The target was an acyl carrier protein from Opitutae, a member of the family of small proteins that carry growing acyl chains during fatty acid synthesis. The site was an acidic stretch of helix and the partly hydrophobic loop that follows it, and the binder was a 114-residue nanobody.

Target sequence: MTIEQFVSVFAGALDGVKPGELCADTAFKKLPTWDSLAILTVTDAIEVEFSVLLTKTDFAAAETIQDLYEVVKTKKG

Starting nanobody: DVQLQESGGGLVQAGGSLRLSCAASGSIDGLLKIGWWRQAPGKEREFVARILVGKPPRLADSVKGRFTISIDSAENTLALQMNRLKPEDTAVYYCFAMSDGQYWGQGTQVTVSS

A model of the two together, with the target as the first chain:
């Protein structure tokens, strides 16, 4: 998977996010839409699209979408 | 704490069908998510299907149209109906649930012969 695919899947899981609004260096925790529902929907989208199961620890350690992408790549092996 | 037990695996010829069940220790209605993952020999575990509370079921593209996921409320079980099975579907199938944590069953072997 590419960073562009990953950003697209991430953004698609969030309500009220415009196409192209997010990029790899977006600090997703600072988004106004970032809440407990967003965590659930992003986790689910990544599970369905990439067969990777993220934990709360994974989100806590990541600041940007790029950071989270690296976590997912590592878990895929 | 959620305990999960799969059943219904076995050997089947290509084109055949199997139905897997997963029994949960508590009410399935209390879970955020329940579903199936699988792991083929020499491969990473991969997503198969899930039911997310309040949303339609979702299946992986590789099984869409052949597999159906459902909850039997009377039996408090999750089911995976697998039709038109292919050798590529050969794997250990794991029940997975999410609530206050992530929980896995022990797995049930599905073998699809040519």
């Amino acid at each position: 998977m590419t960073i562009e695919q990953f950003v697209s899947v991430f953004a698609g899981a969030l309500d009220g996010v415009k196409p192209g609004e997010l990029c790899a260096d977006t600090a997703f925790k600072k988004l106004p839409t970032w809440d407990s529902l967003a965590i659930l929907t992003v986790t689910d989208a990544i599970e369905v699209e990439f067969s990777v199961l993220l934990t709360k620890t994974d989100f806590a350690a990541a600041e940007t979408i790029q950071d989270l992408y690296e976590v997912v790549k590592t878990k895929k092996g | 704490d959620v305990q999960l037990q799969e059943s219904g695996g076995g050997l089947v010829q290509a084109g055949g069908s199997l139905r897997l069940s997963c029994a949960a220790s508590g009410s399935i209605d209390g879970l955020l998510k329940i579903g199936w993952w699988r792991q083929a020999p020499g491969k990473e575990r991969e997503f198969v299907a899930r039911i997310l509370v309040g949303k339609p079921p979702r299946l992986a593209d590789s099984v869409k149209g052949r597999f159906t996921i459902s909850i039997d409320s009377a039996e408090n079980t999750l089911a995976l109906q697998m039709n038109r099975l292919k050798p590529e579907d050969t794997a250990v199938y794991y029940c997975f649930a999410m609530s206050d944590g992530q929980y896995w069953g022990q797995g049930t072997q599905v073998t699809v012969s040519s």

Nothing was measured in a lab: the structures were predicted, and each effect was judged by how the model scored the interface. Numbering is sequential along each chain and follows no antibody scheme.

In the starting model, the binder's K33, in CDR1, formed salt bridges with D44 and E47 on the target helix. From CDR2, R50 paired with target D44, L52 lay against L40 and D44, and R58 touched V48 while pairing with E49. Framework residues W37 and F47 covered the end of the helix and the start of the loop, and CDR3's F96 and Q102 met the loop around target L53.

## Step 1: R50N

Changing R to N at position 50 made the modelled interaction stronger. Arginine had formed a salt bridge with target D44, whereas the neutral asparagine donated hydrogen bonds to both D44 and E47. The binder's R58 also moved its salt bridge from target E49 to D44. The short amide probably suited this acidic spot, though that rearrangement may have contributed. This design became the current lead.

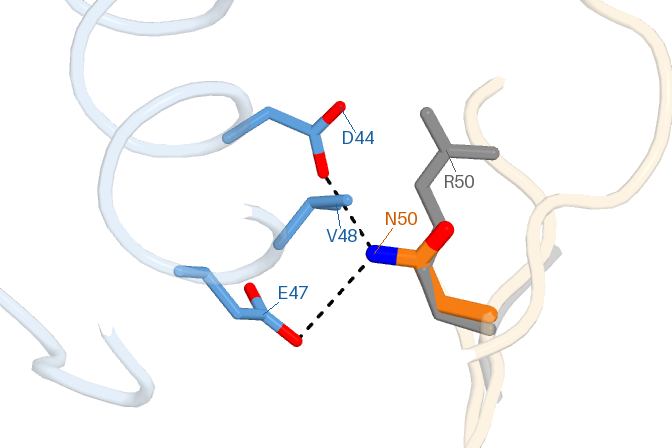
R to N at position 50, with the old side chain gray, the new one orange, and target D44, E47 and V48 blue. In every panel, a dashed line is a polar contact in that particular model; only those that persist from model to model count as bonds in the text.

## Step 2: L52G

L to G at position 52, in CDR2, was predicted to be tolerated, scoring about level with the current lead. Glycine kept none of leucine's contact with target L40 and D44, and the binder's K33 stopped resting against D44. That packing apparently contributed little, but with nothing gained, L52 stayed.

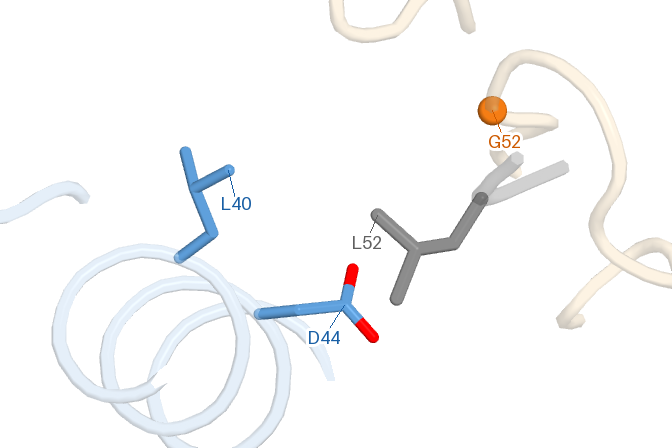
L to G at position 52, beside target L40 and D44.

## Step 3: N50K

A change of N to K at position 50 brought a large predicted loss. Asparagine had hydrogen-bonded to target D44 and E47; with lysine, the model could not place the binder reliably. A positive charge looks attractive beside acidic residues, but charge alone evidently could not replace the amide.

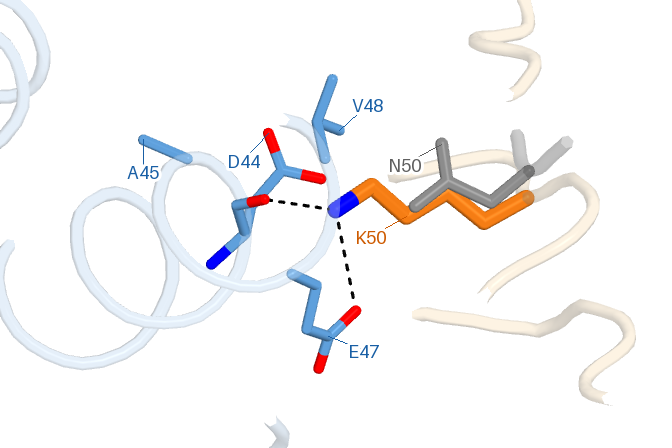
N to K at position 50, with target D44, A45, E47 and V48.

## Step 4: N50W

With N to W at position 50, the design was far inferior by the score. No dependable arrangement of the complex emerged, so there were no new contacts to interpret. The rigid indole plausibly could not reproduce asparagine's bonds to target D44 and E47.

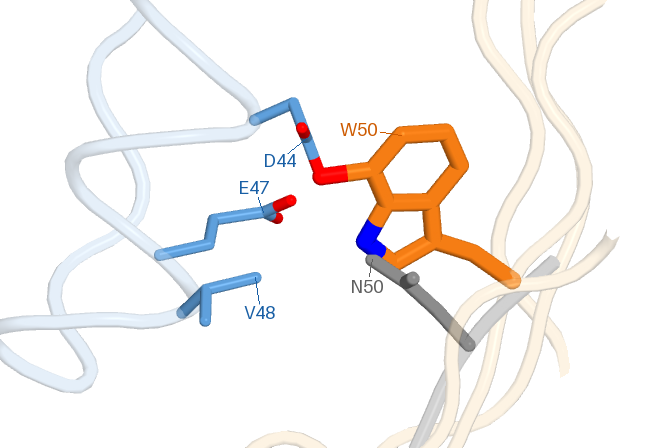
N to W at position 50, near target D44, E47 and V48.

## Step 5: Q102L

The modelled interaction got weaker with Q to L at position 102, in CDR3. Leucine still lay against target L53, but its hydrocarbon side chain could not make glutamine's hydrogen bond to the backbone of L54. That bond seemed to matter more than a new contact between the binder's F96 and target E47. Q102 was kept.

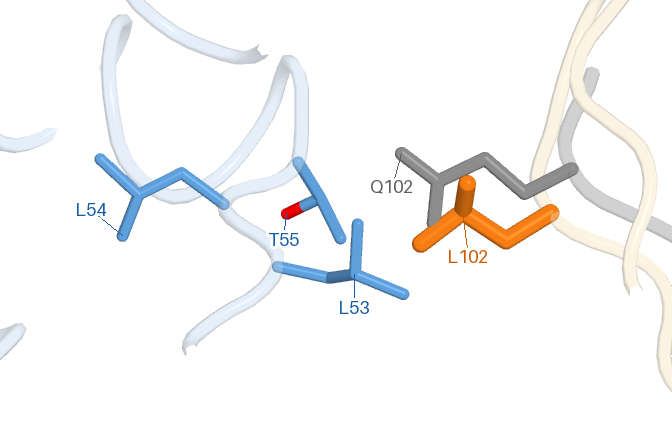
Q to L at position 102, alongside target L53, L54 and T55.

## Step 6: N50Y

N to Y at position 50 was predicted to be severely damaging, and the binder's placement became uncertain. Tyrosine can donate a hydrogen bond, but its hydroxyl sits at the far end of a ring, probably poorly placed to replace asparagine's bonds to target D44 and E47.

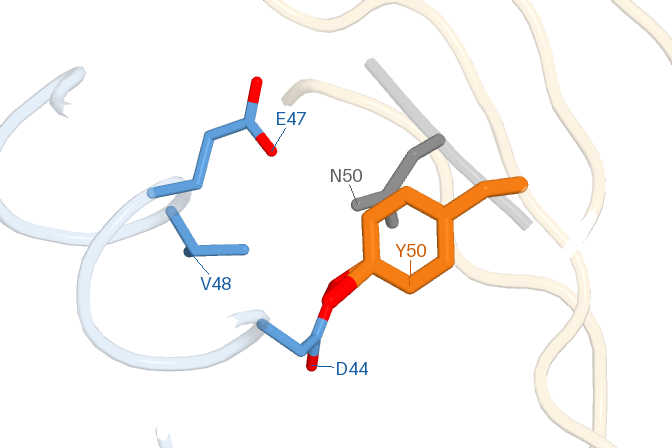
N to Y at position 50, with target D44, E47 and V48.

## Step 7: N50H

Changing N to H at position 50 left the modelled interaction much weaker. Histidine pressed against target D44 and E47 and kept a hydrogen bond to E47, but lost the bond to D44. The binder's K33 also lost its packing against D44, suggesting that the ring disturbed its neighbour. The current lead retained N50.

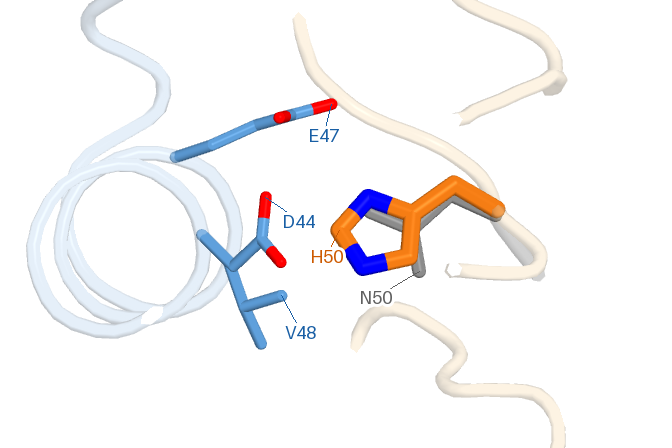
N to H at position 50, beside target D44, E47 and V48.

## Step 8: R58P

R to P at position 58, in CDR2, gave a predicted loss and was dropped. Proline preserved the contact with target V48 but not the salt bridge to D44. The missing bridge was not necessarily the cause, since proline also constrains the backbone and offers much less reach.

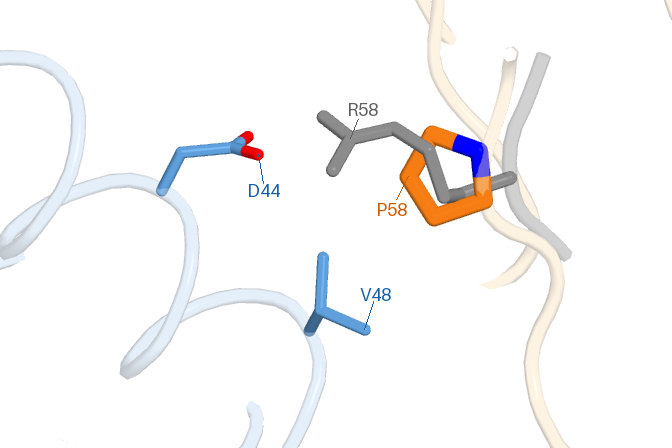
R to P at position 58, near target D44 and V48.

## Step 9: D100W

The design with D to W at position 100, in CDR3, was inferior to the current lead by the score. Neither residue touched the target consistently, so the contacts did not explain the result. D100 stayed.

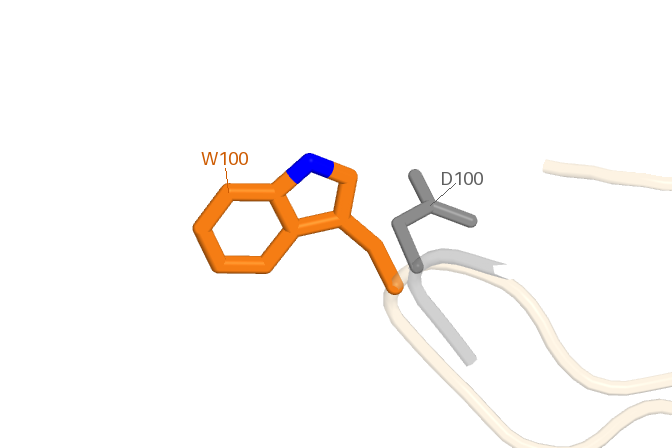
D to W at position 100, with no target residue near enough to draw.

## Step 10: R58W

R to W at position 58 was predicted to be advantageous. Tryptophan gave up the salt bridge with target D44 and kept the contact with V48, just as proline had, so the bridge was dispensable. The broad ring may have covered the hydrophobic valine better without restricting the backbone, although the contacts alone did not distinguish the two variants. The current lead now carried N50 and W58.

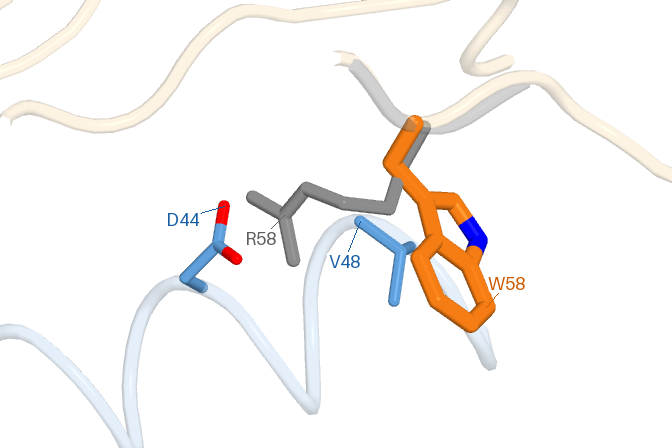
R to W at position 58, with target D44 and V48.

## Step 11: N50L

A large predicted loss followed from N to L at position 50, and the model found no reliable fit for the binder. Leucine is close to asparagine in size but cannot hydrogen-bond to target D44 and E47 through its side chain. This suggested that the position needed polar groups as well as a suitable shape.

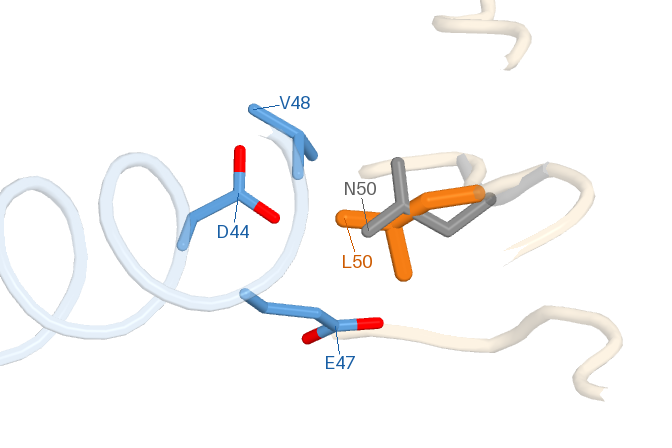
N to L at position 50, overlaid on the earlier design's pose, with target D44, E47 and V48.

## Step 12: W58K

Changing W to K at position 58 produced a design superior by the score. Lysine restored the salt bridge to target D44 while still touching V48, although the binder's K33 no longer packed against E47. Lysine's hydrocarbon stem and charged tip plausibly served the valine and the aspartate together. Arginine had the same partners, so lysine's advantage may have lain in finer geometry. The design with N50 and K58 became the current lead.

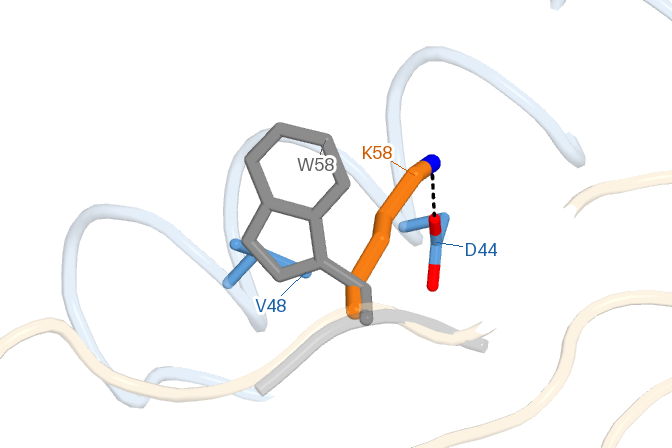
W to K at position 58, beside target D44 and V48.

## Step 13: N50H with K58

Tried again, now alongside K58, N to H at position 50 was predicted to be severely damaging. This time histidine hydrogen-bonded to both target D44 and E47, as asparagine did, and also leaned on E47. Once more the binder's K33 lost its packing against D44. Matching the bonding partners was therefore not enough, perhaps because the ring fitted awkwardly beside K33.

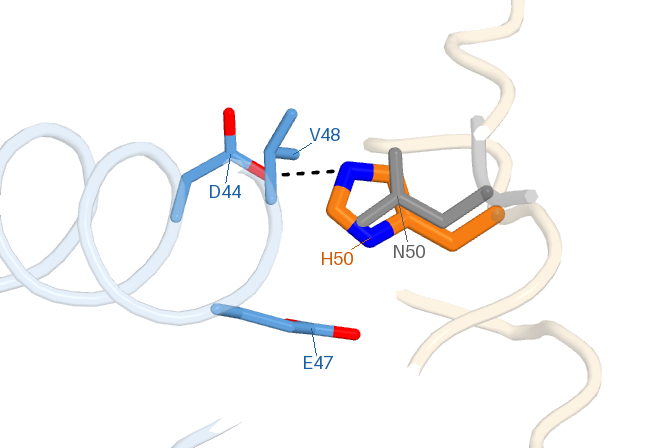
N to H at position 50 in the K58 design, with target D44, E47 and V48.

## Step 14: K33H

The modelled interaction got much weaker with K to H at position 33, in CDR1. Lysine's salt bridges to target D44 and E47 gave way to a hydrogen bond with E47 and packing against L40 and D44, while the binder's M98 gained contact with target T43. Histidine is shorter and mostly uncharged at neutral pH, so lost charge pairing was the likely cause. K33 was retained.

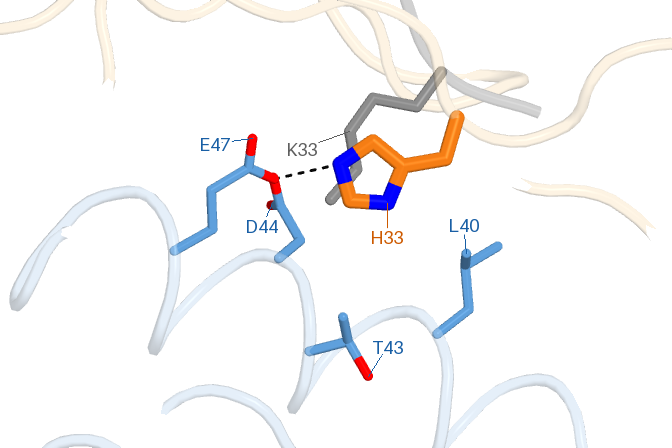
K to H at position 33, among target L40, T43, D44 and E47.

## Step 15: F96L

F to L at position 96, in CDR3, resulted in a predicted loss. Both residues touched target L53, but with leucine the binder's K33 no longer lay against target D44. The larger, flat ring may have filled the space better and helped to hold nearby contacts in place. F96 stayed.

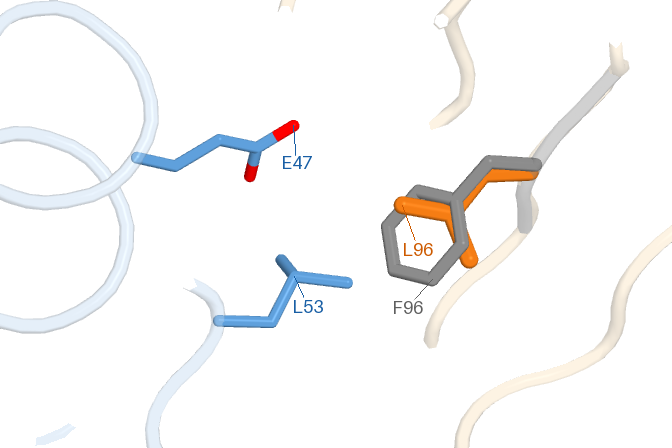
F to L at position 96, near target E47 and L53.

## Step 16: Q102E

Q to E at position 102 was predicted to be damaging and was not kept. Glutamate touched target T55 but lost the hydrogen bond to the backbone of L54. It resembles glutamine in shape, yet its charged side chain cannot donate a hydrogen bond. Together with the leucine result, this pointed to a need for a donor.

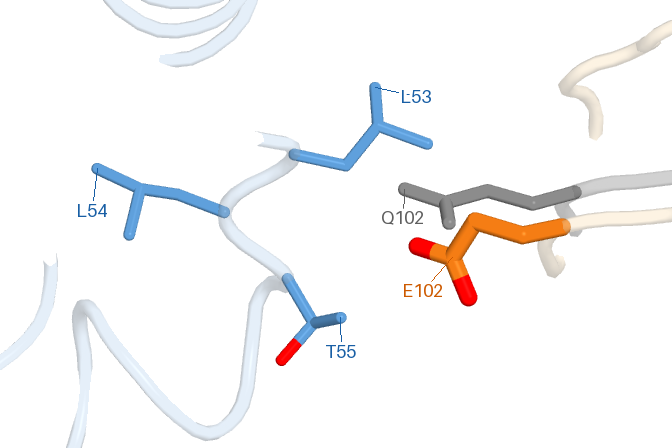
Q to E at position 102, with target L53, L54 and T55.

## The resulting design

The best design overall came from step 12 and carried R to N at position 50 and R to K at position 58. It was far superior to the start by the score, and its interface was predicted with confidence.

Final nanobody: DVQLQESGGGLVQAGGSLRLSCAASGSIDGLLKIGWWRQAPGKEREFVANILVGKPPKLADSVKGRFTISIDSAENTLALQMNRLKPEDTAVYYCFAMSDGQYWGQGTQVTVSS

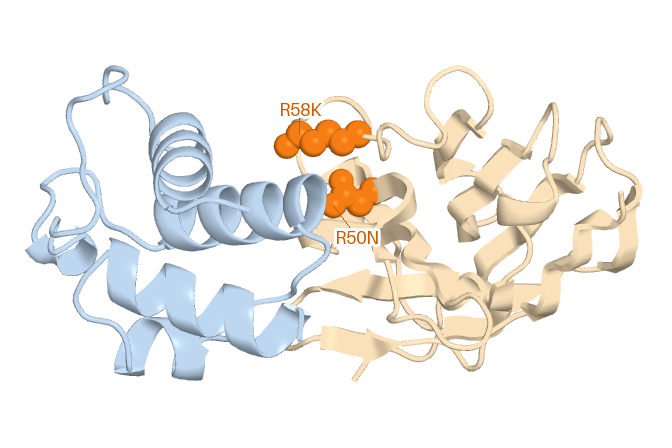
The whole final complex, with the target pale blue, the binder pale orange, and side chains that differ from the start as orange spheres.

At the target's acidic pair, D44 and E47, the predictions favored a lysine at binder position 33 for salt bridges and a compact asparagine at 50 for hydrogen bonds. At 58 they favored a side chain that could lie against target V48, with lysine, which also reached D44, the best of those tried. Along the target loop, they preferred an aromatic ring at binder position 96 against L53, and a glutamine at 102 bonded to the backbone of L54.

The binder's framework residues W37, F47 and W104 also lay against the target between E47 and L53, but they were never changed, so their importance went untested. Binder L52 could lose its side chain at little predicted cost.

The predictions argued most strongly against histidine at 33 and against rings, leucine or lysine at 50. They also disfavored proline at 58, leucine at 96, tryptophan at 100, and leucine or glutamate at 102. Acidic as the site was, they favored positive charge only in particular places: at 33 and 58, with a neutral amide at 50.